# Substitutions in a nanobody directed at 2-phospho-L-lactate guanylyltransferase

The target is 2-phospho-L-lactate guanylyltransferase, an enzyme from Alphaproteobacteria. The site spans helical surfaces, strands and their connecting loops, mixing nonpolar side chains with charged and polar ones.

Target sequence: MKQVVIFARRPQLGRVKTRLARDIGPVEALRFYRSNLTGVTRRVSFGMAWQTWLCLTPDNAIFDKRLHLPAVGRLCQGGGDLGERMERCFARFKHKPVLIVGSDIPDISRSHIAAAFDALRSNELVFGPSRDGGYWLVGIAPGTRVGKIFNNVRWSTNNALEDTLNNIGSCTNVGMLDKLIDIDDGAAYTEWRGQSS

Starting nanobody (VHH): QVQLQESGGGLVQAGGSLRLSCAASGTTVSSNDIGWYRQAPGKEREFVATIFYVGVTRYADSVKGRFTISRDNAKNTVYLQMNSLKPEDTAVYYCAVTPQYSREPSYWGQGTQVTVSS

Predicted structure:
């Protein structure tokens, strides 16, 4: 069974989208984050041949009853950097096609998810590149070893995708999906709102 | 029709450098993932480097720090700068195009011979 895992932080004032909050205020940043998380989760989860999970931080967010989101279950991200958290998540589904998807990309559609799984039929790894030099999606085919591809990645820079790509062994096929925009600051937020009007 | 023409191969002494070029026609290098592959006599073809359509690059472990892939969109050309060459780099080098969403390269060049003497 195909698996989709949405990585998210508990929606909490002053705790989400802090860079965006500097430009538009913490209340608007929270409203955007909550609305986007709900929209992405609903679009991805509905009526498809895959299961959708929420992988949450902090760990006790899995008990938050205020999160009314359509997922088959909730997982803890656990400790460590983003790479360690993703590796742990992939290890739970090691014999299944698995996608990890960010919660900050308003334009994620069901067709993007379907295309990712289609690409995994021919590739061991697939990436959805984001404009900021990271990725909005990483997907792993069954039996692909995960742990080393996220080692020593510069998560706080625009090098995250390239660092990850260069950890991948030479015999591993890698697919590159459509580039999408994650909303991290006021400029990106304004641009996205202008496109949505 | 997509055509790829490699050039820049030759004989070079160990420790030397070469720059390979892959001139494309019938497609644009900026819209595709473009890679270099090599095949030594009696061996299977192996991955060397890729420049993805978004501009990020990836290298085989055996060439990291020594080889650099780049592209010039105006000339519709991809380059492989090969520094600190070793005898084990001796191979025929192929340029290949992988269209977006494709499993594997769809179009291959004819190849260019690189020979590194000790």
């Amino acid at each position: 069974m195909k698996q989709v895992v949405i990585f998210a932080r508990r929606p909490q004032l002053g705790r989400v989208k802090t860079r965006l909050a500097r430009d538009i205020g913490p209340v608007e940043a929270l409203r955007f984050y909550r609305s986007n998380l709900t929209g992405v989760t609903r679009r991805v989860s509905f009526g498809m041949a895959w299961q959708t999970w929420l992988c949450l931080t902090p760990d006790n967010a899995i008990f938050d009853k205020r999160l009314h989101l359509p997922a088959v279950g909730r997982l803890c991200q656990g400790g460590g950097d983003l790479g360690e958290r993703m590796e742990r998540c992939f290890a739970r589904f090691k014999h299944k096609p698995v996608l990890i998807v960010g919660s900050d990309i308003p334009d994620i559609s069901r067709s993007h998810i379907a295309a990712a799984f289609d690409a995994l039929r021919s590739n061991e790894l697939v990436f959805g590149p984001s404009r900021d030099g990271g990725y909005w999606l990483v997907g792993i085919a069954p039996g692909t070893r995960v742990g080393k591809i996220f080692n020593n990645v510069r998560w706080s820079t625009n090098n995250a995708l390239e660092d990850t790509l260069n950890n991948i062994g030479s015999c591993t096929n890698v697919g590159m999906l459509d580039k999408l925009i994650d909303i991290d600051d006021g400029a990106a937020y304004t641009e996205w709102r202008g496109q949505s009007s | 029709q997509v055509q790829l023409q490699e050039s820049g191969g030759g004989l070079v002494q160990a420790g030397g450098s070469l720059r390979l070029s892959c001139a494309a026609s019938g497609t644009t290098v900026s819209s595709n993932d473009i890679g270099w592959y090599r095949q030594a006599p009696g061996k299977e073809r192996e991955f060397v480097a890729t420049i993805f359509y978004v501009g990020v690059t990836r290298y085989a472990d055996s060439v990291k720090g020594r080889f650099t892939i780049s592209r010039d969109n105006a000339k519709n050309t991809v380059y492989l700068q090969m520094n600190s060459l070793k005898p084990e780099d001796t191979a025929v080098y192929y340029c290949a195009v992988t269209p977006q969403y494709s499993r594997e390269p769809s179009y291959w060049g004819q190849g260019t011979q690189v020979t590194v003497s000790s």

Numbering is sequential along each chain rather than by an antibody scheme. All structures and binding changes here are computational predictions, not measurements. Each mutant is built on and compared with the current lead, initially the starting nanobody. Substitutions are all in the binder, with positions 52–59 in CDR2 and 98–104 in CDR3.

## V to A at position 54, R to T at 58, Y to T at 59

Binder V54 rests against target P129 and K179. R58 lies along target L165 and I168 and hydrogen-bonds to the G169 and T172 backbone, while the Y59 backbone bonds to target N166. The mutant is expected to reduce affinity greatly and is dropped. It has no reliable pose; shortening these side chains together may leave too little contact surface.

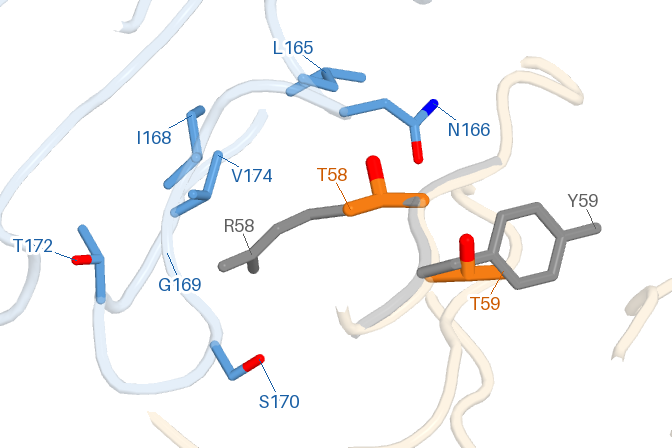
R to T at 58 and Y to T at 59 near target L165, N166 and I168, overlaid on the earlier pose, with old side chains gray, new ones orange and target residues blue. Only one of the repeated predictions is pictured each time, with dashes for its possible hydrogen bonds; the discussion ignores those that don't recur across predictions.

## F to V at position 52, R to K at 58

Binder F52 covers a hydrophobic patch of target L165, V174 and M176, and R58 reaches the nearby loop backbone. A large reduction in affinity is expected, so the lead stands. The model cannot place this mutant confidently. Valine probably underfills the patch, and keeping a positive charge at 58 does not rescue the pair.

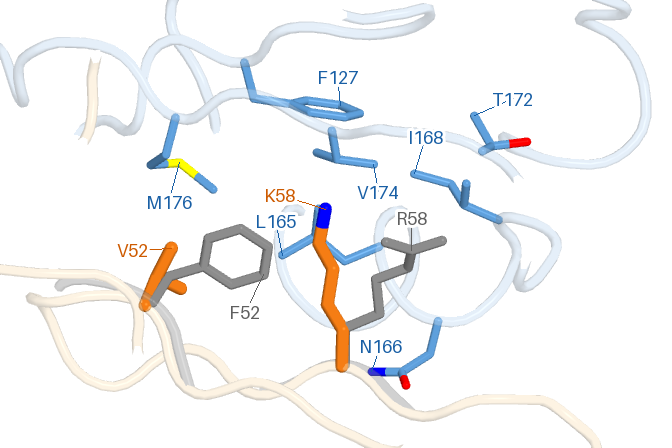
F to V at 52 and R to K at 58, overlaid on the earlier pose near target L165, V174 and M176.

## V to L at position 54, V to T at 56, Y to R at 59

Binder V54 contacts target P129 and K179, V56 sits against target L161, E162 and L165, and Y59 bonds through its backbone to target N166. These substitutions are expected to reduce affinity sharply and are discarded. No dependable pose emerges. A threonine hydroxyl may suit the leucines poorly, though its effect is not isolated.

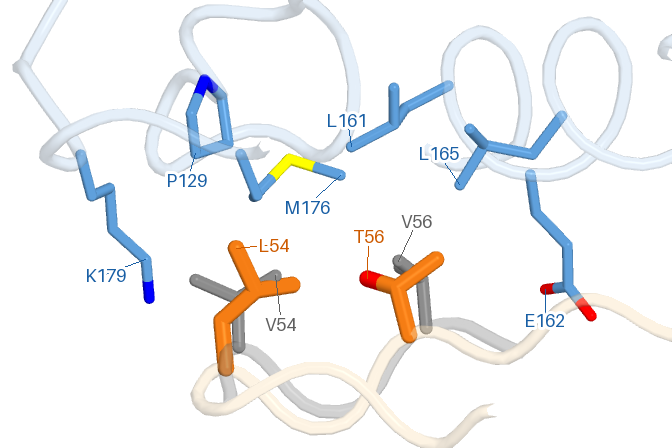
V to L at 54 and V to T at 56, with target P129, L161, L165 and K179.

## T to R at position 98, Q to R at 100, Y to G at 101

Binder T98 has no steady contact, Q100 grazes target M176, L177 and D178, and Y101 leans on L177 while hydrogen-bonding to D178. This mutant is expected to enhance affinity and becomes the current lead. R98 bonds to the target V174 backbone, R100 forms a salt bridge with target D178, and the G101 backbone bonds to target N123. Together, these polar contacts plausibly outweigh the lost ring.

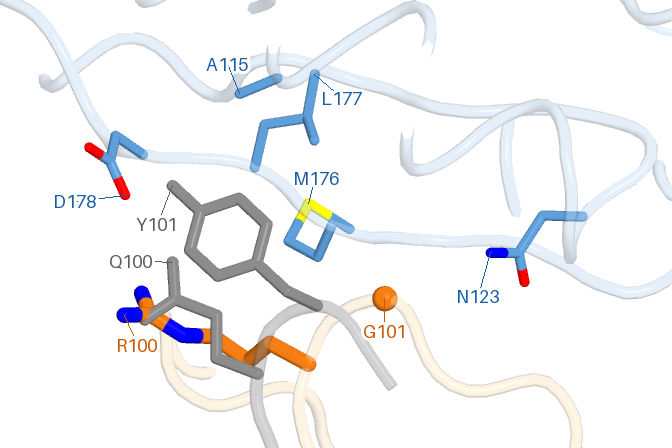
Q to R at 100 and Y to G at 101, with target N123, L177 and D178.

## S to E at position 102, E to D at 104

Binder S102 brushes target N123, and E104 has no lasting partner. Expected affinity is essentially unchanged, and the lead is retained. Neither new residue engages the target steadily, which probably explains the indifference.

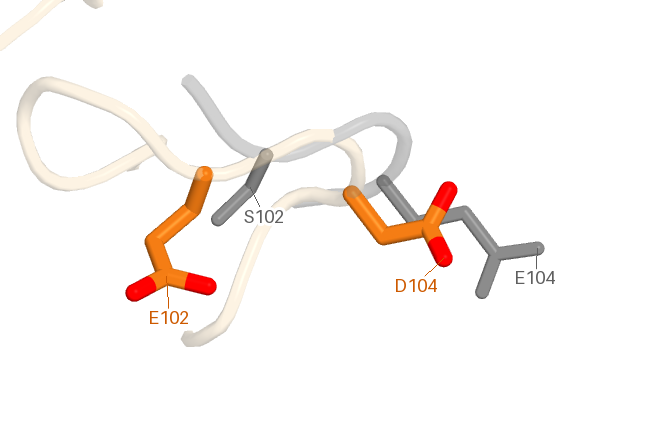
S to E at 102 and E to D at 104, with no target residue near enough to draw.

## F to D at position 52, R to L at 58, R to S at 98

Binder F52 covers the hydrophobic patch, R58 contacts target L165, I168, V174 and the loop backbone, and R98 bonds to the target V174 backbone. The combination is expected to reduce affinity severely and is set aside. Its pose is uncertain. Burying aspartate against nonpolar residues is probably costly, and serine may be too short to replace R98.

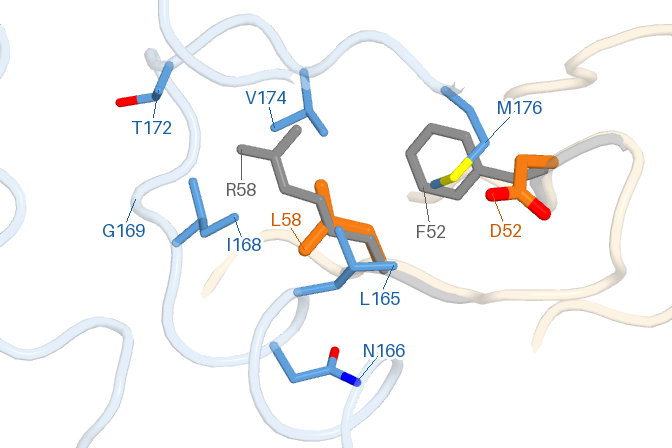
F to D at 52 and R to L at 58, overlaid on the earlier pose near target L165, I168, V174 and M176.

## V to F at position 56, T to Y at 57

Binder V56 rests on target L161, E162 and L165, while T57 hydrogen-bonds to E162 through both backbone and side chain. Expected affinity falls steeply, leaving the lead in place. F56 touches the same residues as valine and R58 gains a bond to the target I168 backbone, but Y57 has no steady contact. Losing the E162 bonds and crowding the helix may both contribute.

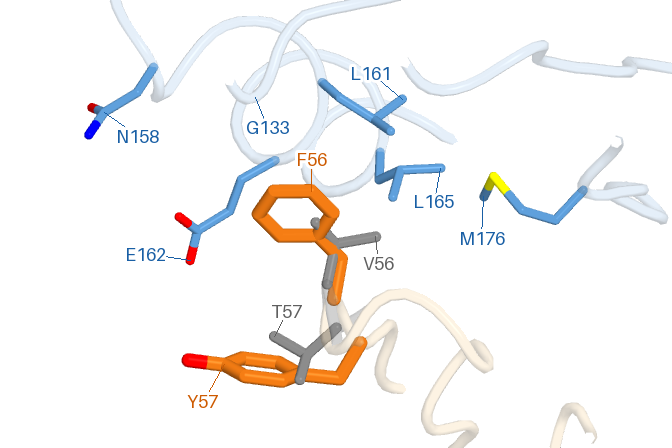
V to F at 56 and T to Y at 57, with target L161, E162 and L165.

## T to Y at position 57, R to Y at 103

Binder T57 bonds to target E162; R103 lies against target S122 and N173 and forms a salt bridge with E124. The pair is expected to reduce affinity and is not kept. Y57 only skims target N166, whereas Y103 meets target A119 and L177 and bonds through its backbone to N123. These gains apparently cannot repay the lost interactions with the glutamates.

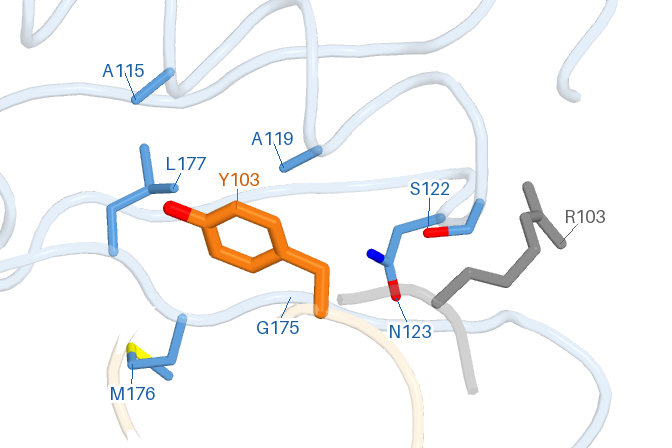
R to Y at 103 near target A119, N123 and L177, with the old binder overlaid on the new pose.

## P to E at position 99, G to Y at 101

Binder P99 makes no steady contact, and the G101 backbone bonds to target N123. Enhanced affinity is expected, making this mutant the current lead. The restored tyrosine keeps that bond and covers target A119 and L177. R103 trades packing on target S122 for a backbone bond to N173. The added nonpolar contact may help, although E99, without a steady partner, could also act by reshaping the loop.

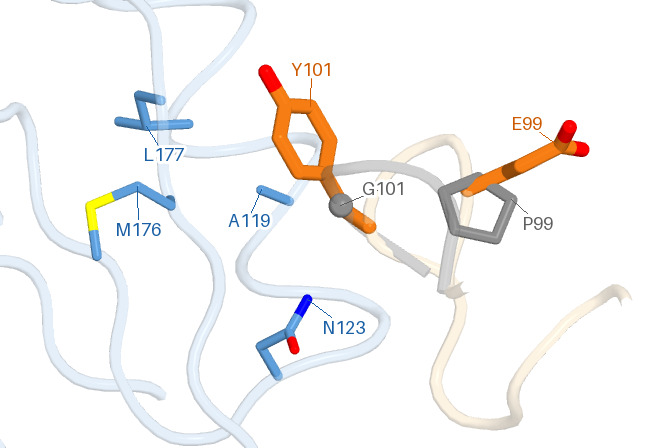
P to E at 99 and G to Y at 101, with target A119, N123 and L177.

## Y to N at position 53, T to S at 57, S to L at 102

Binder Y53 lies on target M176 and bonds to the L177 and K179 backbone, T57 bonds to target E162, and S102 has no steady partner. Little change in affinity is expected, and the lead stays. N53, S57 and L102 only graze target M176, L165 and S122, respectively. Binder F52 and V54 also lose packing, while framework K64 gains some on target N166. The contacts do not explain why so much loss is tolerated.

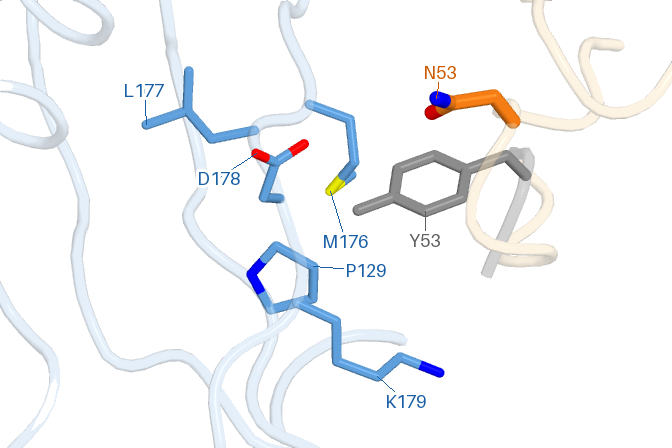
Y to N at 53, with target M176, L177 and K179.

## R to M at position 58, Y to T at 101

Binder R58 contacts target L165 and I168 and bonds to the G169 and T172 backbone. Y101 covers target A119 and L177, with a backbone bond to N123. The substitutions are expected to enhance affinity, and both enter the current lead. M58 settles against target I168 and V174, while T101 retains A119 and N123. R103 regains packing on target S122, and framework F47 leaves target S170. Flexible, nonpolar methionine may suit this surface without the cost of burying a charge, but neither substitution is tested alone.

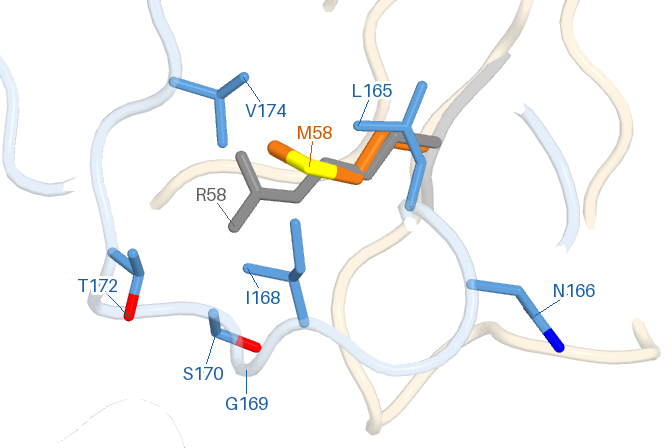
R to M at 58, with target I168, G169, T172 and V174.

## F to Y at position 52, R to E at 98

Binder F52 occupies the hydrophobic patch, and R98 bonds to target N123 and the V174 backbone. A major loss of affinity is expected, so neither substitution is kept. No convincing pose is found. The patch may disfavor a hydroxyl, and glutamate cannot donate hydrogen bonds as arginine does.

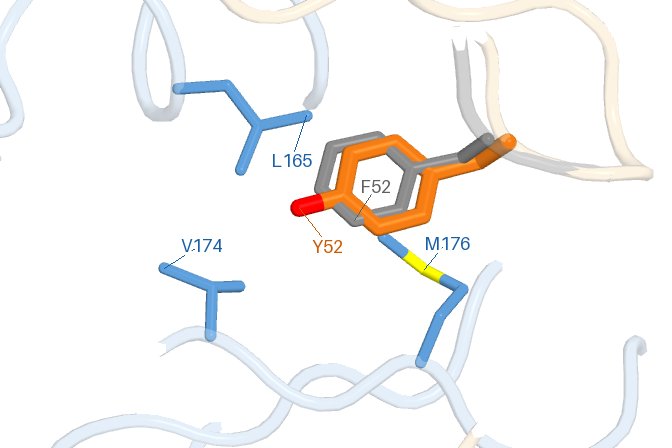
F to Y at 52, with target L165, V174 and M176.

## V to T at position 56, T to E at 57, R to Y at 103

Binder V56 and T57 contact the target helix around E162, while R103 engages target S122, E124 and N173. This mutant is expected to reduce affinity markedly and is abandoned. Its placement is unresolved. E57 may repel target E162, and tyrosine cannot preserve the E124 salt bridge.

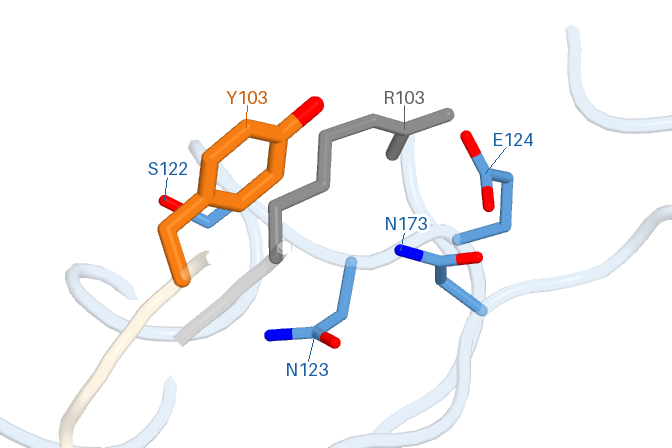
R to Y at 103, overlaid on the earlier pose near target S122, E124 and N173.

## Y to F at position 59, S to T at 102

Binder Y59 now only grazes target I168, as S102 does target N123. Affinity is expected to stay about level, and the lead is unchanged. Both replacements remain peripheral. New packing of Y53 on target L177 and T101 on target G175 may offset the loss of R100's salt bridge.

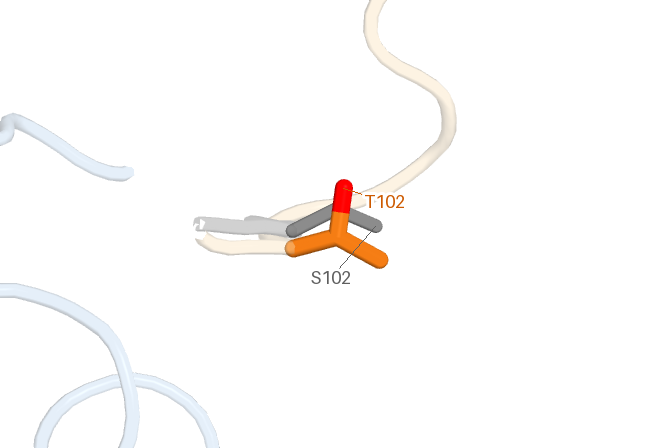
S to T at 102, with no target residue close enough to show.

## V to L at position 56, R to D at 98, T to M at 101

Binder V56 sits on target L161, E162 and L165. R98 bonds to target N123 and V174, and T101 contacts target A119 and N123. Greatly reduced affinity is expected, and the mutant is not adopted. L56 keeps valine's partners, but D98 and M101 have no steady contacts. The pose shifts, separating V54 from target M176 and K179 and breaking T57's bond to target E162. Weaker CDR3 anchoring, extra bulk at 56, or both may be responsible.

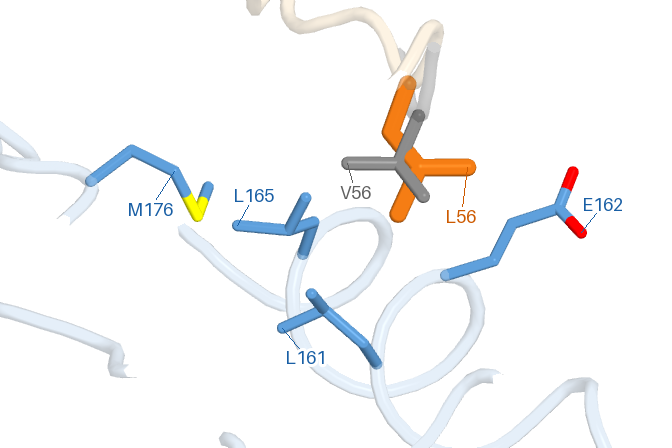
V to L at 56, with target L161, E162 and L165.

## The resulting design

The best design carries R to M at position 58, T to R at 98, P to E at 99, Q to R at 100 and Y to T at 101. Its interface is confidently modelled, and its expected affinity is far above that of the starting nanobody.

Final sequence: QVQLQESGGGLVQAGGSLRLSCAASGTTVSSNDIGWYRQAPGKEREFVATIFYVGVTMYADSVKGRFTISRDNAKNTVYLQMNSLKPEDTAVYYCAVRERTSREPSYWGQGTQVTVSS

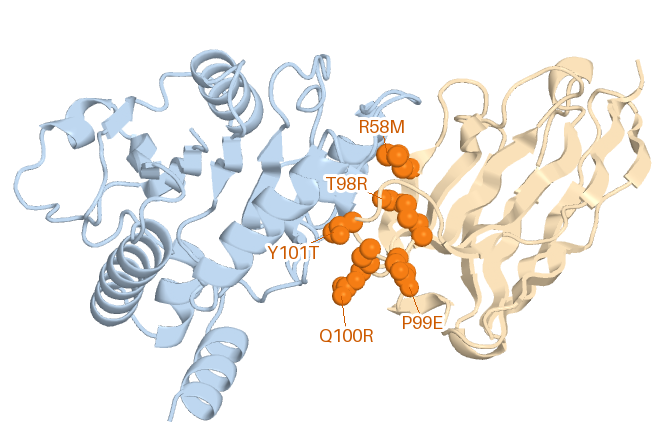
The final complex, with the target pale blue, the binder pale orange and side chains differing from the start as orange spheres.

## What this target wants from a binder

In CDR2, the predictions favor nonpolar side chains: phenylalanine at 52 over target L165, V174 and M176, compact valines at 54 and 56, and methionine at 58 against target I168 and V174. Threonine at 57 bonds to target E162, though a mutant with serine there and asparagine at 53 is tolerated.

In CDR3, they favor arginines at 98, 100 and 103, reaching target N123 and the V174 backbone, D178, and E124, respectively. Position 101 offers a backbone bond to target N123 and, as threonine, modest packing on A119. Binder positions 102 and 104 appear permissive.

The predictions argue against smaller or more polar residues at 52, polar or bulkier ones at 56, tyrosine or glutamate at 57, and removing arginine from 98 or 103. Because every mutant combines substitutions, these preferences remain inferences about individual positions.